# Binding a strand edge between helices: a nanobody against CheC

An exposed strand edge flanked by helices poses a double chemical problem. Its backbone offers hydrogen bonds only to a well-aligned partner, while the neighboring surface mixes hydrophobic side chains, which favor burial, with carboxylates, which are costly to strip of water. Such a site on the chemotaxis protein CheC from Bacillaceae was the target of a nanobody (VHH). All structures and binding effects described here came from computation, not experiment.

Target sequence: MQIEKLTSVQLDVLREIGNIGAGNAATSMSLLTNQKVDMDVPVVQLIPFGQVMELIGGADELVVAIYLRILGEAPGTVYFIMSLAEAEQLVRQIIHDNSFTLGMEEEIDDFAISALMEAGNILTGSYLSALSDFININMQPSIPNLAIDMAGAILSVGLIELSNVTDYAIVIDTRMNNDEDRNRFKGHFFLLPDTETVPKIFNALGIDYYE

Starting nanobody: DVQLVESGGGLVQAGGSLRVSCAASGRTSSTEYMGWFRQAPGKEREFVAAIRWSDGSTYYADSVKGRFTISRDSAKNTVYLQMNSLKPEDTAVYYCAAVVIKGYYGGNTPIIRIYWGQGTQVTVSS

Folding the sequences together gives this model.
Amino acid sequence: MQIEKLTSVQLDVLREIGNIGAGNAATSMSLLTNQKVDMDVPVVQLIPFGQVMELIGGADELVVAIYLRILGEAPGTVYFIMSLAEAEQLVRQIIHDNSFTLGMEEEIDDFAISALMEAGNILTGSYLSALSDFININMQPSIPNLAIDMAGAILSVGLIELSNVTDYAIVIDTRMNNDEDRNRFKGHFFLLPDTETVPKIFNALGIDYYE
Amino acid sequence: DVQLVESGGGLVQAGGSLRVSCAASGRTSSTEYMGWFRQAPGKEREFVAAIRWSDGSTYYADSVKGRFTISRDSAKNTVYLQMNSLKPEDTAVYYCAAVVIKGYYGGNTPIIRIYWGQGTQVTVSS
Repeated sequence: MQIEKLTSVQLDVLREIGNIGAGNAATSMSLLTNQKVDMDVPVVQLIPFGQVMELIGGADELVVAIYLRILGEAPGTVYFIMSLAEAEQLVRQIIHDNSFTLGMEEEIDDFAISALMEAGNILTGSYLSALSDFININMQPSIPNLAIDMAGAILSVGLIELSNVTDYAIVIDTRMNNDEDRNRFKGHFFLLPDTETVPKIFNALGIDYYE
Repeated sequence: DVQLVESGGGLVQAGGSLRVSCAASGRTSSTEYMGWFRQAPGKEREFVAAIRWSDGSTYYADSVKGRFTISRDSAKNTVYLQMNSLKPEDTAVYYCAAVVIKGYYGGNTPIIRIYWGQGTQVTVSS
């Protein structure tokens, strides 16, 4: 199957999927941080794999990523990605320590790893649970991965196997942010469904898919 | 914990060939992939090629498919990039990379680090 062009209705459906997953994740983040978390309108793009890094702000940007495979009837990959600055803010919120820093010299603090994994597991689980309920398709998370490096390197590693199947990715990018003054916490959710998954989603939601 | 040393860069005419290599040392037992990235002046570092250490499966960026070949020598912990039919746009610093599992959070979640070499310059003149 080739995904060369999507109709506006199909894009709206994919946008709504991003909305539902990220909305549930934002609620979970609000509970975890005890602060209001907003989300932006999801952006859906059909782009060549080599251009995915431009959505993150540059391939050389250091990021914290938690990513996993979606198993079951609708396979794909989910990334939760933050810059080091954004990850630092998230940890500060979770441990209630506004003076915390990640330690830029070399090793990431064990408290930071624990906080990031706790948040990441809650967020990705909330995202998938909401999607699975909405679409009524079995979606189960794989064991997640934690990576801290340049965004381009992390995305390349996570996408290596998929690149043998298609030249393009469907990217559902949703930003979440904290609405408080001078609070700069942000995070990105990327949902990259496998090419076989998109028709299944449309069929499950009663939307006909034509080439 | 992993050290990577590239060699073999240089100046070559368009249409020519060049082979770069990368020797890995240190704690290499948890390596999942080794590969190559490149960075041209004023551009972001980009993926070129990778090889999975366990089974030798290879992966290439579209811009180099059919021209570049990645290979390995497991006994020497060395990865090679054979670059044929070189073009001026292949001019870049080529960085060796190793994708390593450093450990596991909670026993289940891999913590992944990417180790980098110092880079080797490849210049393709017209």

Numbering runs sequentially along each chain, without an antibody scheme. Initially, the binder's CDR3 paired with the target's strand at Leu146, while its other loops and framework covered the target's helix from Ala153 to Asn164. Each variant was made from, and compared with, the best design so far, called the reference.

## CDR3 along the strand edge

The first variant carried I114H. The binder's Ile114, in CDR3, had packed against the target's Asp149 and Ala153 and made a backbone hydrogen bond to Asp149. Predicted binding was reduced, and isoleucine stayed. No reliable binding geometry emerged, but a flat, polar imidazole was probably a poor substitute for an aliphatic group against alanine.

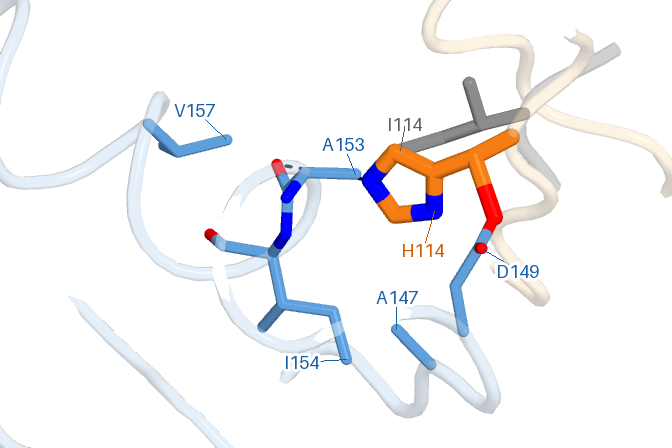
I114H near the target's Asp149, Ala153 and Ile154, with the old side chain gray, the new one orange and target residues blue. These views use one predicted model apiece and draw its polar contacts as dashes; some don't hold up in repeat predictions, and the text doesn't count them.

K102L and P110R came together in CDR3. The binder's Lys102 had no lasting contact, whereas its Pro110 lay against the target's Asn145 and paired backbones with Leu146. Predicted affinity increased, and this variant became the reference. Leu102 also stayed clear of CheC, but Arg110 kept the proline's contacts and added hydrogen bonds to the target's Asn145 and the backbone of Pro144. Proline lacks a backbone NH, so replacing it plausibly extended the strand pairing, although the two substitutions were not separated.

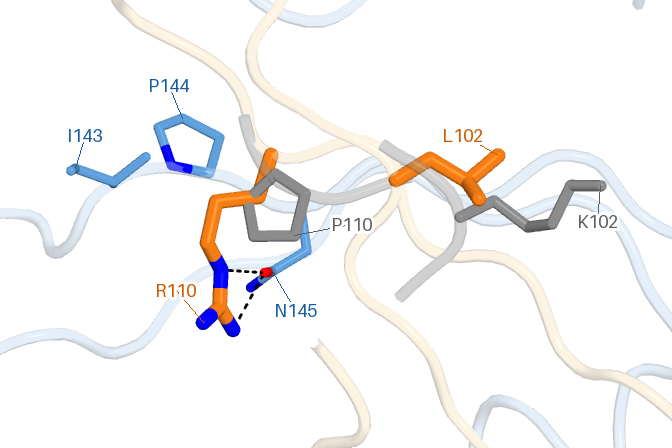
P110R, made with K102L, beside the target's Ile143, Pro144 and Asn145.

## CDR2 and the base of CDR3

R52Q was paired with I112L. In the binder, Arg52 of CDR2 had formed a salt bridge with the target's Glu161, and Ile112 of CDR3 had packed on Asn145, Leu146 and Ala147 while bonding to the Leu146 backbone. The result was a predicted loss, and neither was kept. Gln52 had no stable partner, and the binder's Tyr33 lost its hydrogen bond to Glu161. Leu112 retained the backbone bond but packed only on Asn145. Leucine favors strands less than β-branched isoleucine does, though either substitution could have been responsible.

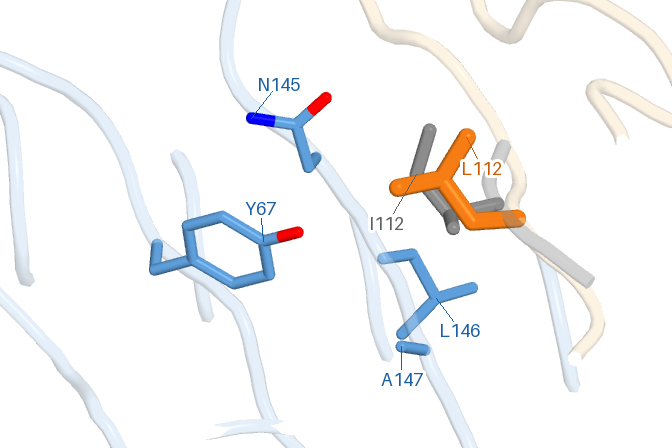
I112L beside the target's Tyr67, Asn145, Leu146 and Ala147.

Y59I replaced a CDR2 tyrosine that had rested on the target's Ile160. It was computed to be unfavorable and was dropped. Ile59 still touched Ile160 and also reached the target's Ser163, which suggested that a broad ring covered this helix better than a compact aliphatic group.

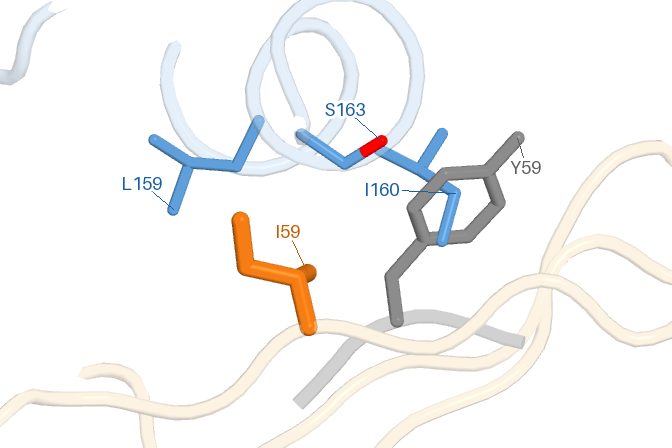
Y59I with the target's Leu159, Ile160 and Ser163.

I114T changed the binder's isoleucine packed against the target's Asp149 and Ala153. Predicted affinity fell sharply, leaving the reference in place. The complex could not be modelled with confidence. Threonine preserves β-branching but is smaller and polar, so branching alone seemed insufficient.

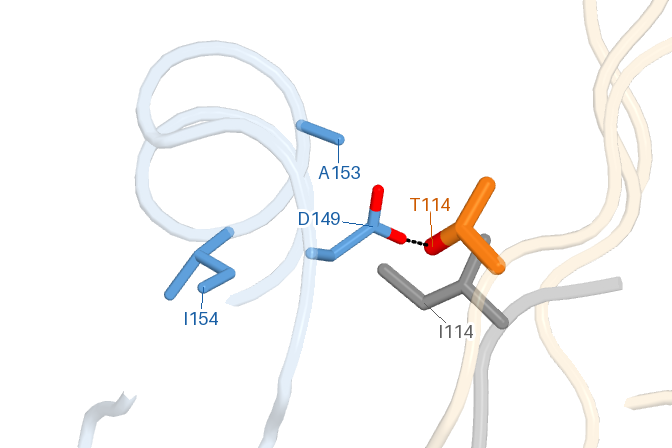
I114T near the target's Asp149, Ala153 and Ile154.

R52Y and I112Q altered the binder's salt bridge to the target's Glu161 and its packing along Asn145 to Ala147. The pair brought a large predicted loss and was discarded. No dependable pose was found. A polar glutamine may have suited the strand contact poorly, but its effect could not be separated from the tyrosine's.

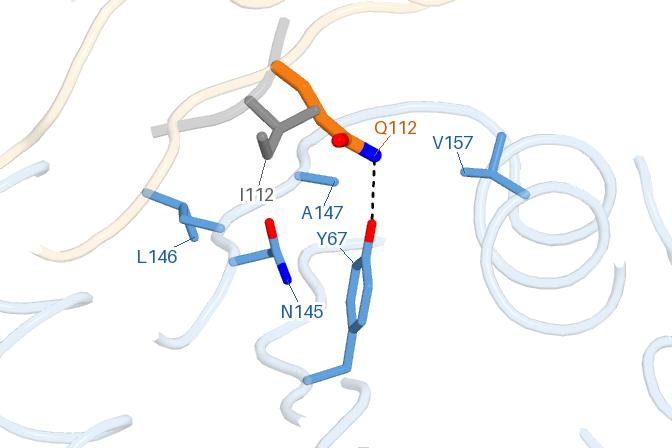
I112Q with the target's Tyr67, Asn145, Ala147 and Val157.

Another variant combined N108D with I114P in CDR3. The binder's Asn108 had only grazed the target's Ile143 and Pro144, while its Ile114 sat on Asp149 and Ala153. Predicted binding was greatly reduced, and both were set aside. The binder's placement became uncertain. Proline removes a backbone donor and constrains the chain, which made it the likelier culprit, although the added charge may have contributed.

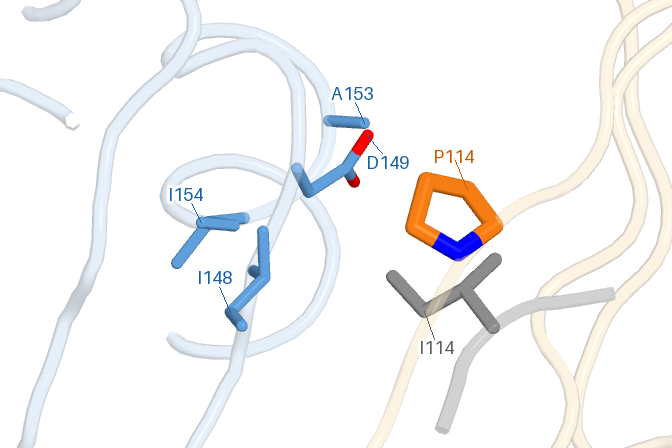
I114P near the target's Ile148, Asp149 and Ala153.

## CDR3 beside the target's Met117 and Asn121

T109N replaced a binder threonine that had packed on the target's Met117, Pro144 and Asn145 and hydrogen-bonded to Asn121. The substitution was computed to be favorable and entered the reference. Asn109 kept these contacts except for Asn145, and the binder's Arg110 now packed on the target's Ile143. The amide may have let the loop settle differently while still satisfying Asn121.

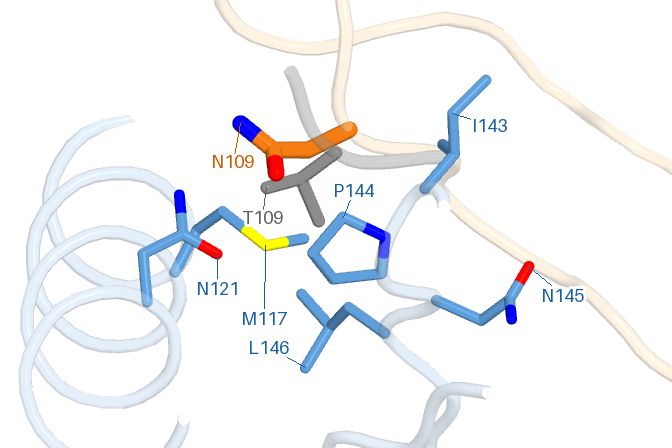
T109N among the target's Met117, Asn121, Ile143 and Pro144.

The reversal, N109T, was tried with I101T. The binder's Asn109 had touched the target's Met117, Pro144 and Asn121, and its Ile101, also in CDR3, had no persistent contact. Predicted binding was essentially unchanged, so the reference stood. Thr101 remained unengaged, Thr109 lacked the Asn121 bond, and Arg110 left Ile143. New contacts, from the binder's Ile111 to the target's Leu146 and from its Arg113 to the target's Glu106 backbone, may have compensated. Asparagine's advantage therefore appeared to depend on context.

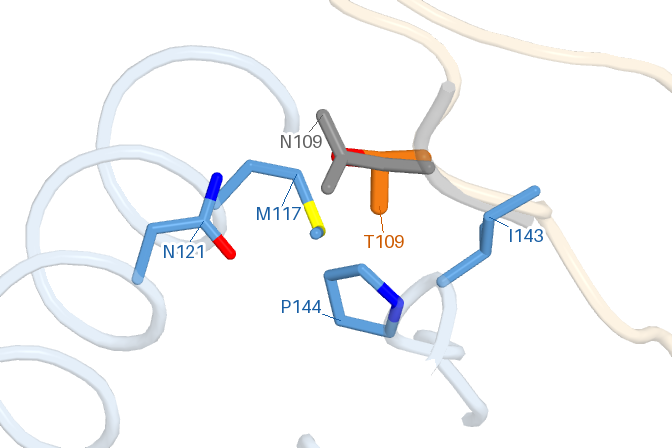
N109T with the target's Met117, Asn121, Ile143 and Pro144.

## The helix from the target's Ala153 to Asn164

I114H was tested again in the current reference, where the binder's isoleucine still packed on the target's Asp149 and Ala153. This time the predicted loss was large, and Ile114 remained. Again no trustworthy pose resulted, consistent with a need for aliphatic packing that the intervening substitutions had not relieved.

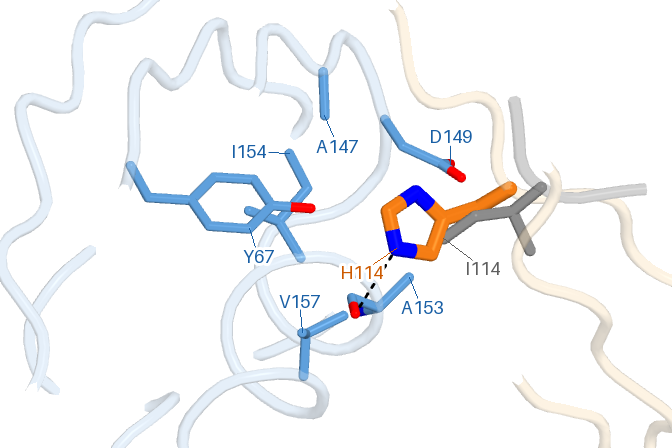
I114H with the target's Ala147, Asp149, Ala153 and Val157.

R52S, on its own, replaced the binder's arginine that paired with the target's Glu161. Predicted binding was improved, and serine was carried forward. Ser52 made no regular contact. The binder's Asp62 was no longer close to the target's Asp167, but its Asp1 approached the target's Glu106, trading one like-charge pair for another. The contacts did not explain the gain, though the salt bridge was evidently dispensable in the model.

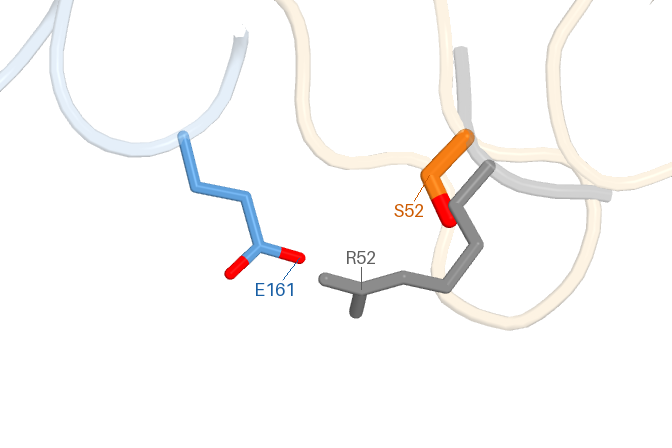
R52S and the target's Glu161.

Y59V came with I112L. The binder's Tyr59 had by now spread over the target's Ile160, Glu161 and Asn164, and its Ile112 packed on Asn145 and Ala147 while pairing with Leu146. Predicted affinity decreased greatly, and neither was retained. Val59 touched only Ile160 and Ser163, and Leu112 kept the pairing but exchanged Ala147 for the target's Tyr67. Hydrogen bonds vanished from the binder's Tyr33, Thr58 and Asn109 to the target's Glu161, Asn164 and Asn121, respectively. Such scattered losses suggested a shifted fit, to which both substitutions may have contributed.

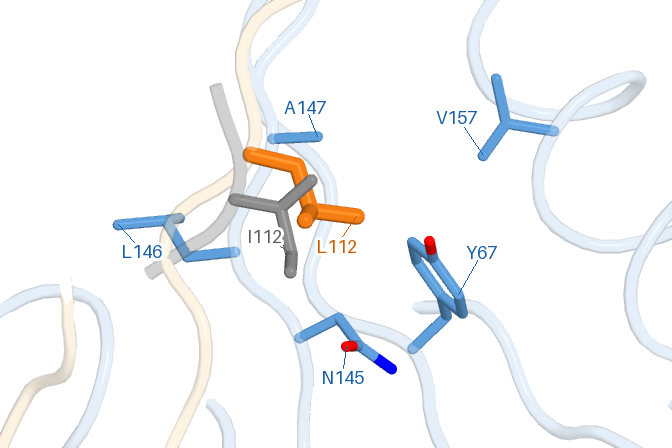
I112L beside the target's Tyr67, Asn145 and Ala147.

## The binding loops between the flanking helices

Y105G and I112V were made together in CDR3. The binder's Tyr105 had packed on the target's Ser114 and Met117 and hydrogen-bonded to that serine, while its Ile112 held the same strand contacts as before. The pair gave a predicted gain and became the new reference. Gly105 lost the tyrosine's contacts, and Val112 kept Asn145 and the Leu146 backbone bond but not Ala147. The two like-charge pairs swapped back, and the binder's Ala50 left the target's Ile160. The contacts offered no clear explanation. Glycine may have relaxed the loop while valine preserved β-branching, but neither was tested alone.

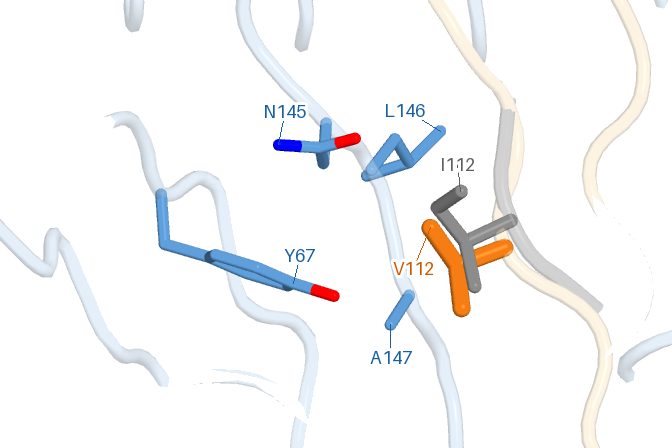
I112V with the target's Tyr67, Asn145, Leu146 and Ala147.

T58V changed a CDR2 threonine whose backbone had hydrogen-bonded to the target's Asn164. Predicted affinity stayed about level, and threonine was kept. Val58 merely brushed Asn164, suggesting that this bond contributed little.

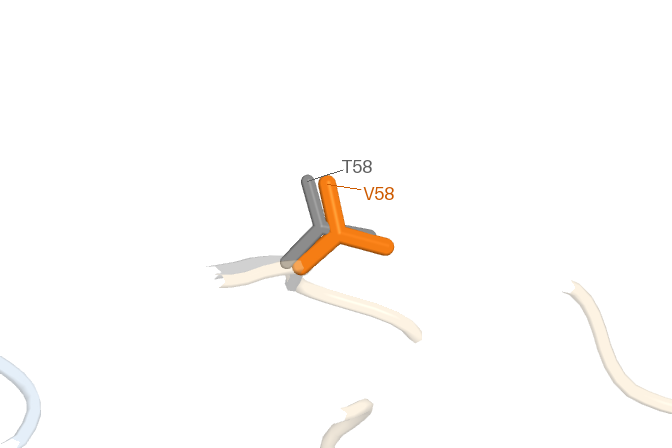
T58V, with no target residue near enough to be drawn.

Y104K and I111F replaced two CDR3 residues that had packed on the target's Ile113, with the tyrosine also bonding to the target's Asp110 backbone. Predicted binding was about the same, and the reference held. Lys104 still touched that isoleucine, formed a salt bridge with Asp110 and bonded to the target's Glu106 backbone. Phe111 packed instead on the target's Leu146 and Ile148. The binder's Arg113 gained salt bridges to the target's Glu105 and Glu106, but its Arg110 lost the backbone bond to Pro144. Desolvation costs and weaker strand pairing may have offset the new ion pairs.

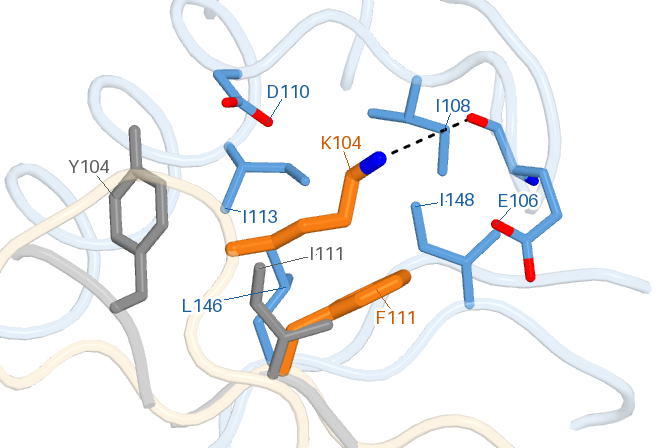
Y104K and I111F near the target's Glu106, Asp110, Ile113, Leu146 and Ile148, with the old binder laid onto the new pose.

Y104V was combined with G107D in CDR3. The binder's Tyr104 had contacted the target's Asp110 and Ile113, and its Gly107 had skimmed Ile143. The computed effect was roughly neutral, and neither was adopted. Both new residues lacked consistent contacts, so this part of the loop seemed to carry little of the interface.

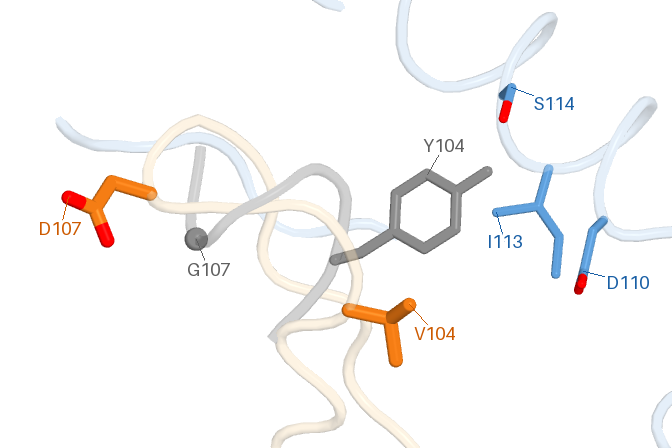
Y104V and G107D, with the target's Asp110, Ile113 and Ser114.

## The CDR3 strand from position 107 to 114

R110V replaced the binder's arginine that packed on the target's Ile143 and Asn145 and hydrogen-bonded to Pro144, Asn145 and Leu146. It was computed to be strongly unfavorable, and arginine stayed. No convincing complex was obtained. Valine also has a backbone NH, so arginine's long, polar side chain probably mattered in its own right.

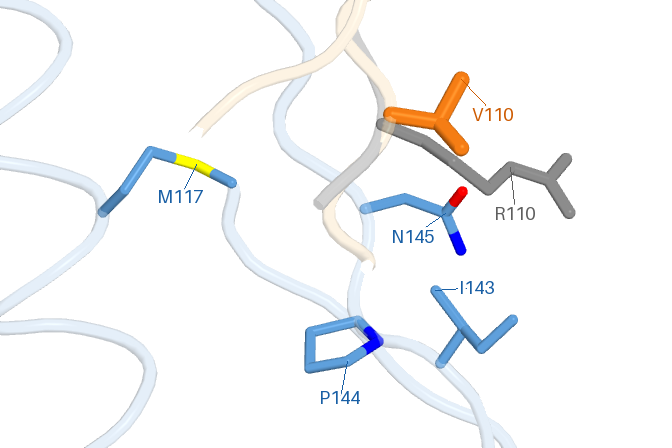
R110V near the target's Met117, Ile143, Pro144 and Asn145.

G107L accompanied I114D. The binder's Gly107 had lightly touched the target's Ile143, and its Ile114 had covered Asp149 and Ala153. A large predicted loss followed, and the pair was rejected. The binding geometry was left unresolved. A carboxylate beside the target's Asp149 would be expected to repel it and remove hydrophobic packing, although leucine might also have strained the loop.

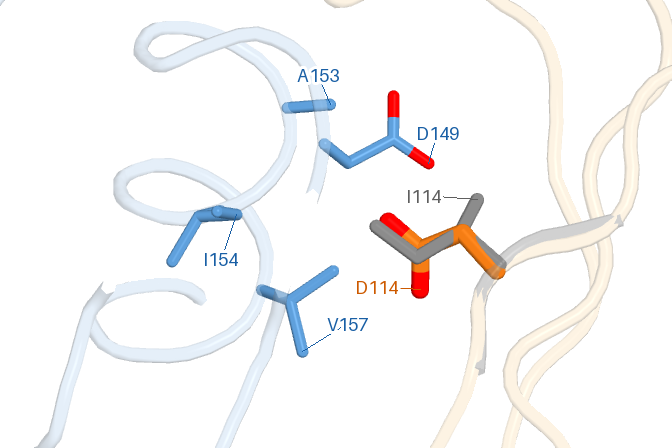
I114D near the target's Asp149, Ala153 and Ile154, with the variant laid onto the earlier design's pose.

## What CheC wants from a binder

The best design carried R52S, K102L, Y105G, T109N, P110R and I112V. Its predicted binding was greatly improved over the start, and its interface was modelled with confidence.

Final nanobody: DVQLVESGGGLVQAGGSLRVSCAASGRTSSTEYMGWFRQAPGKEREFVAAISWSDGSTYYADSVKGRFTISRDSAKNTVYLQMNSLKPEDTAVYYCAAVVILGYGGGNNRIVRIYWGQGTQVTVSS

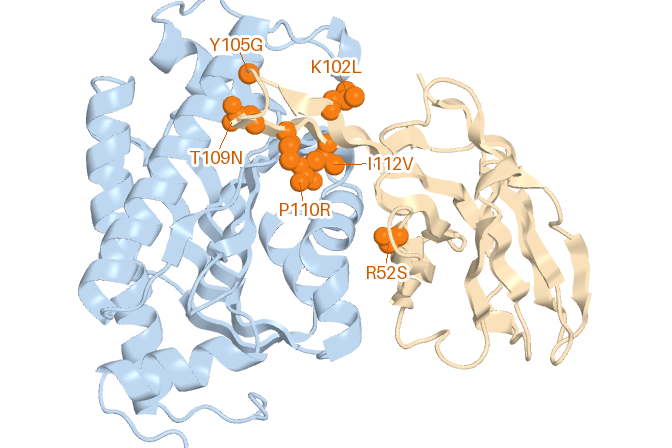
The final complex, with CheC pale blue, the binder pale orange and side chains that differ from the start as orange spheres.

The predictions favored a CDR3 paired with the target's backbone at Pro144 and Leu146. On the binder, that went with arginine at 110, β-branched valine or isoleucine at 112, and isoleucine at 114 against the target's Asp149 and Ala153. Asparagine at 109 suited the target's Asn121, though less decisively, and tyrosine at 59 was preferred over Ile160. The binder's framework residues Phe37, Phe47 and Trp116 packed on that same helix, while Gln39 and Arg45 bonded to the target's Asp60, but none was varied.

The binder's positions 58 and 104 tolerated change, and small residues served at 52 and 105. Salt bridges to the acidic surface brought no evident predicted advantage. The predictions argued against polar residues or proline at 114, valine at 110 and small aliphatic residues at 59, and, less certainly because they were never tested alone, against leucine or glutamine at 112.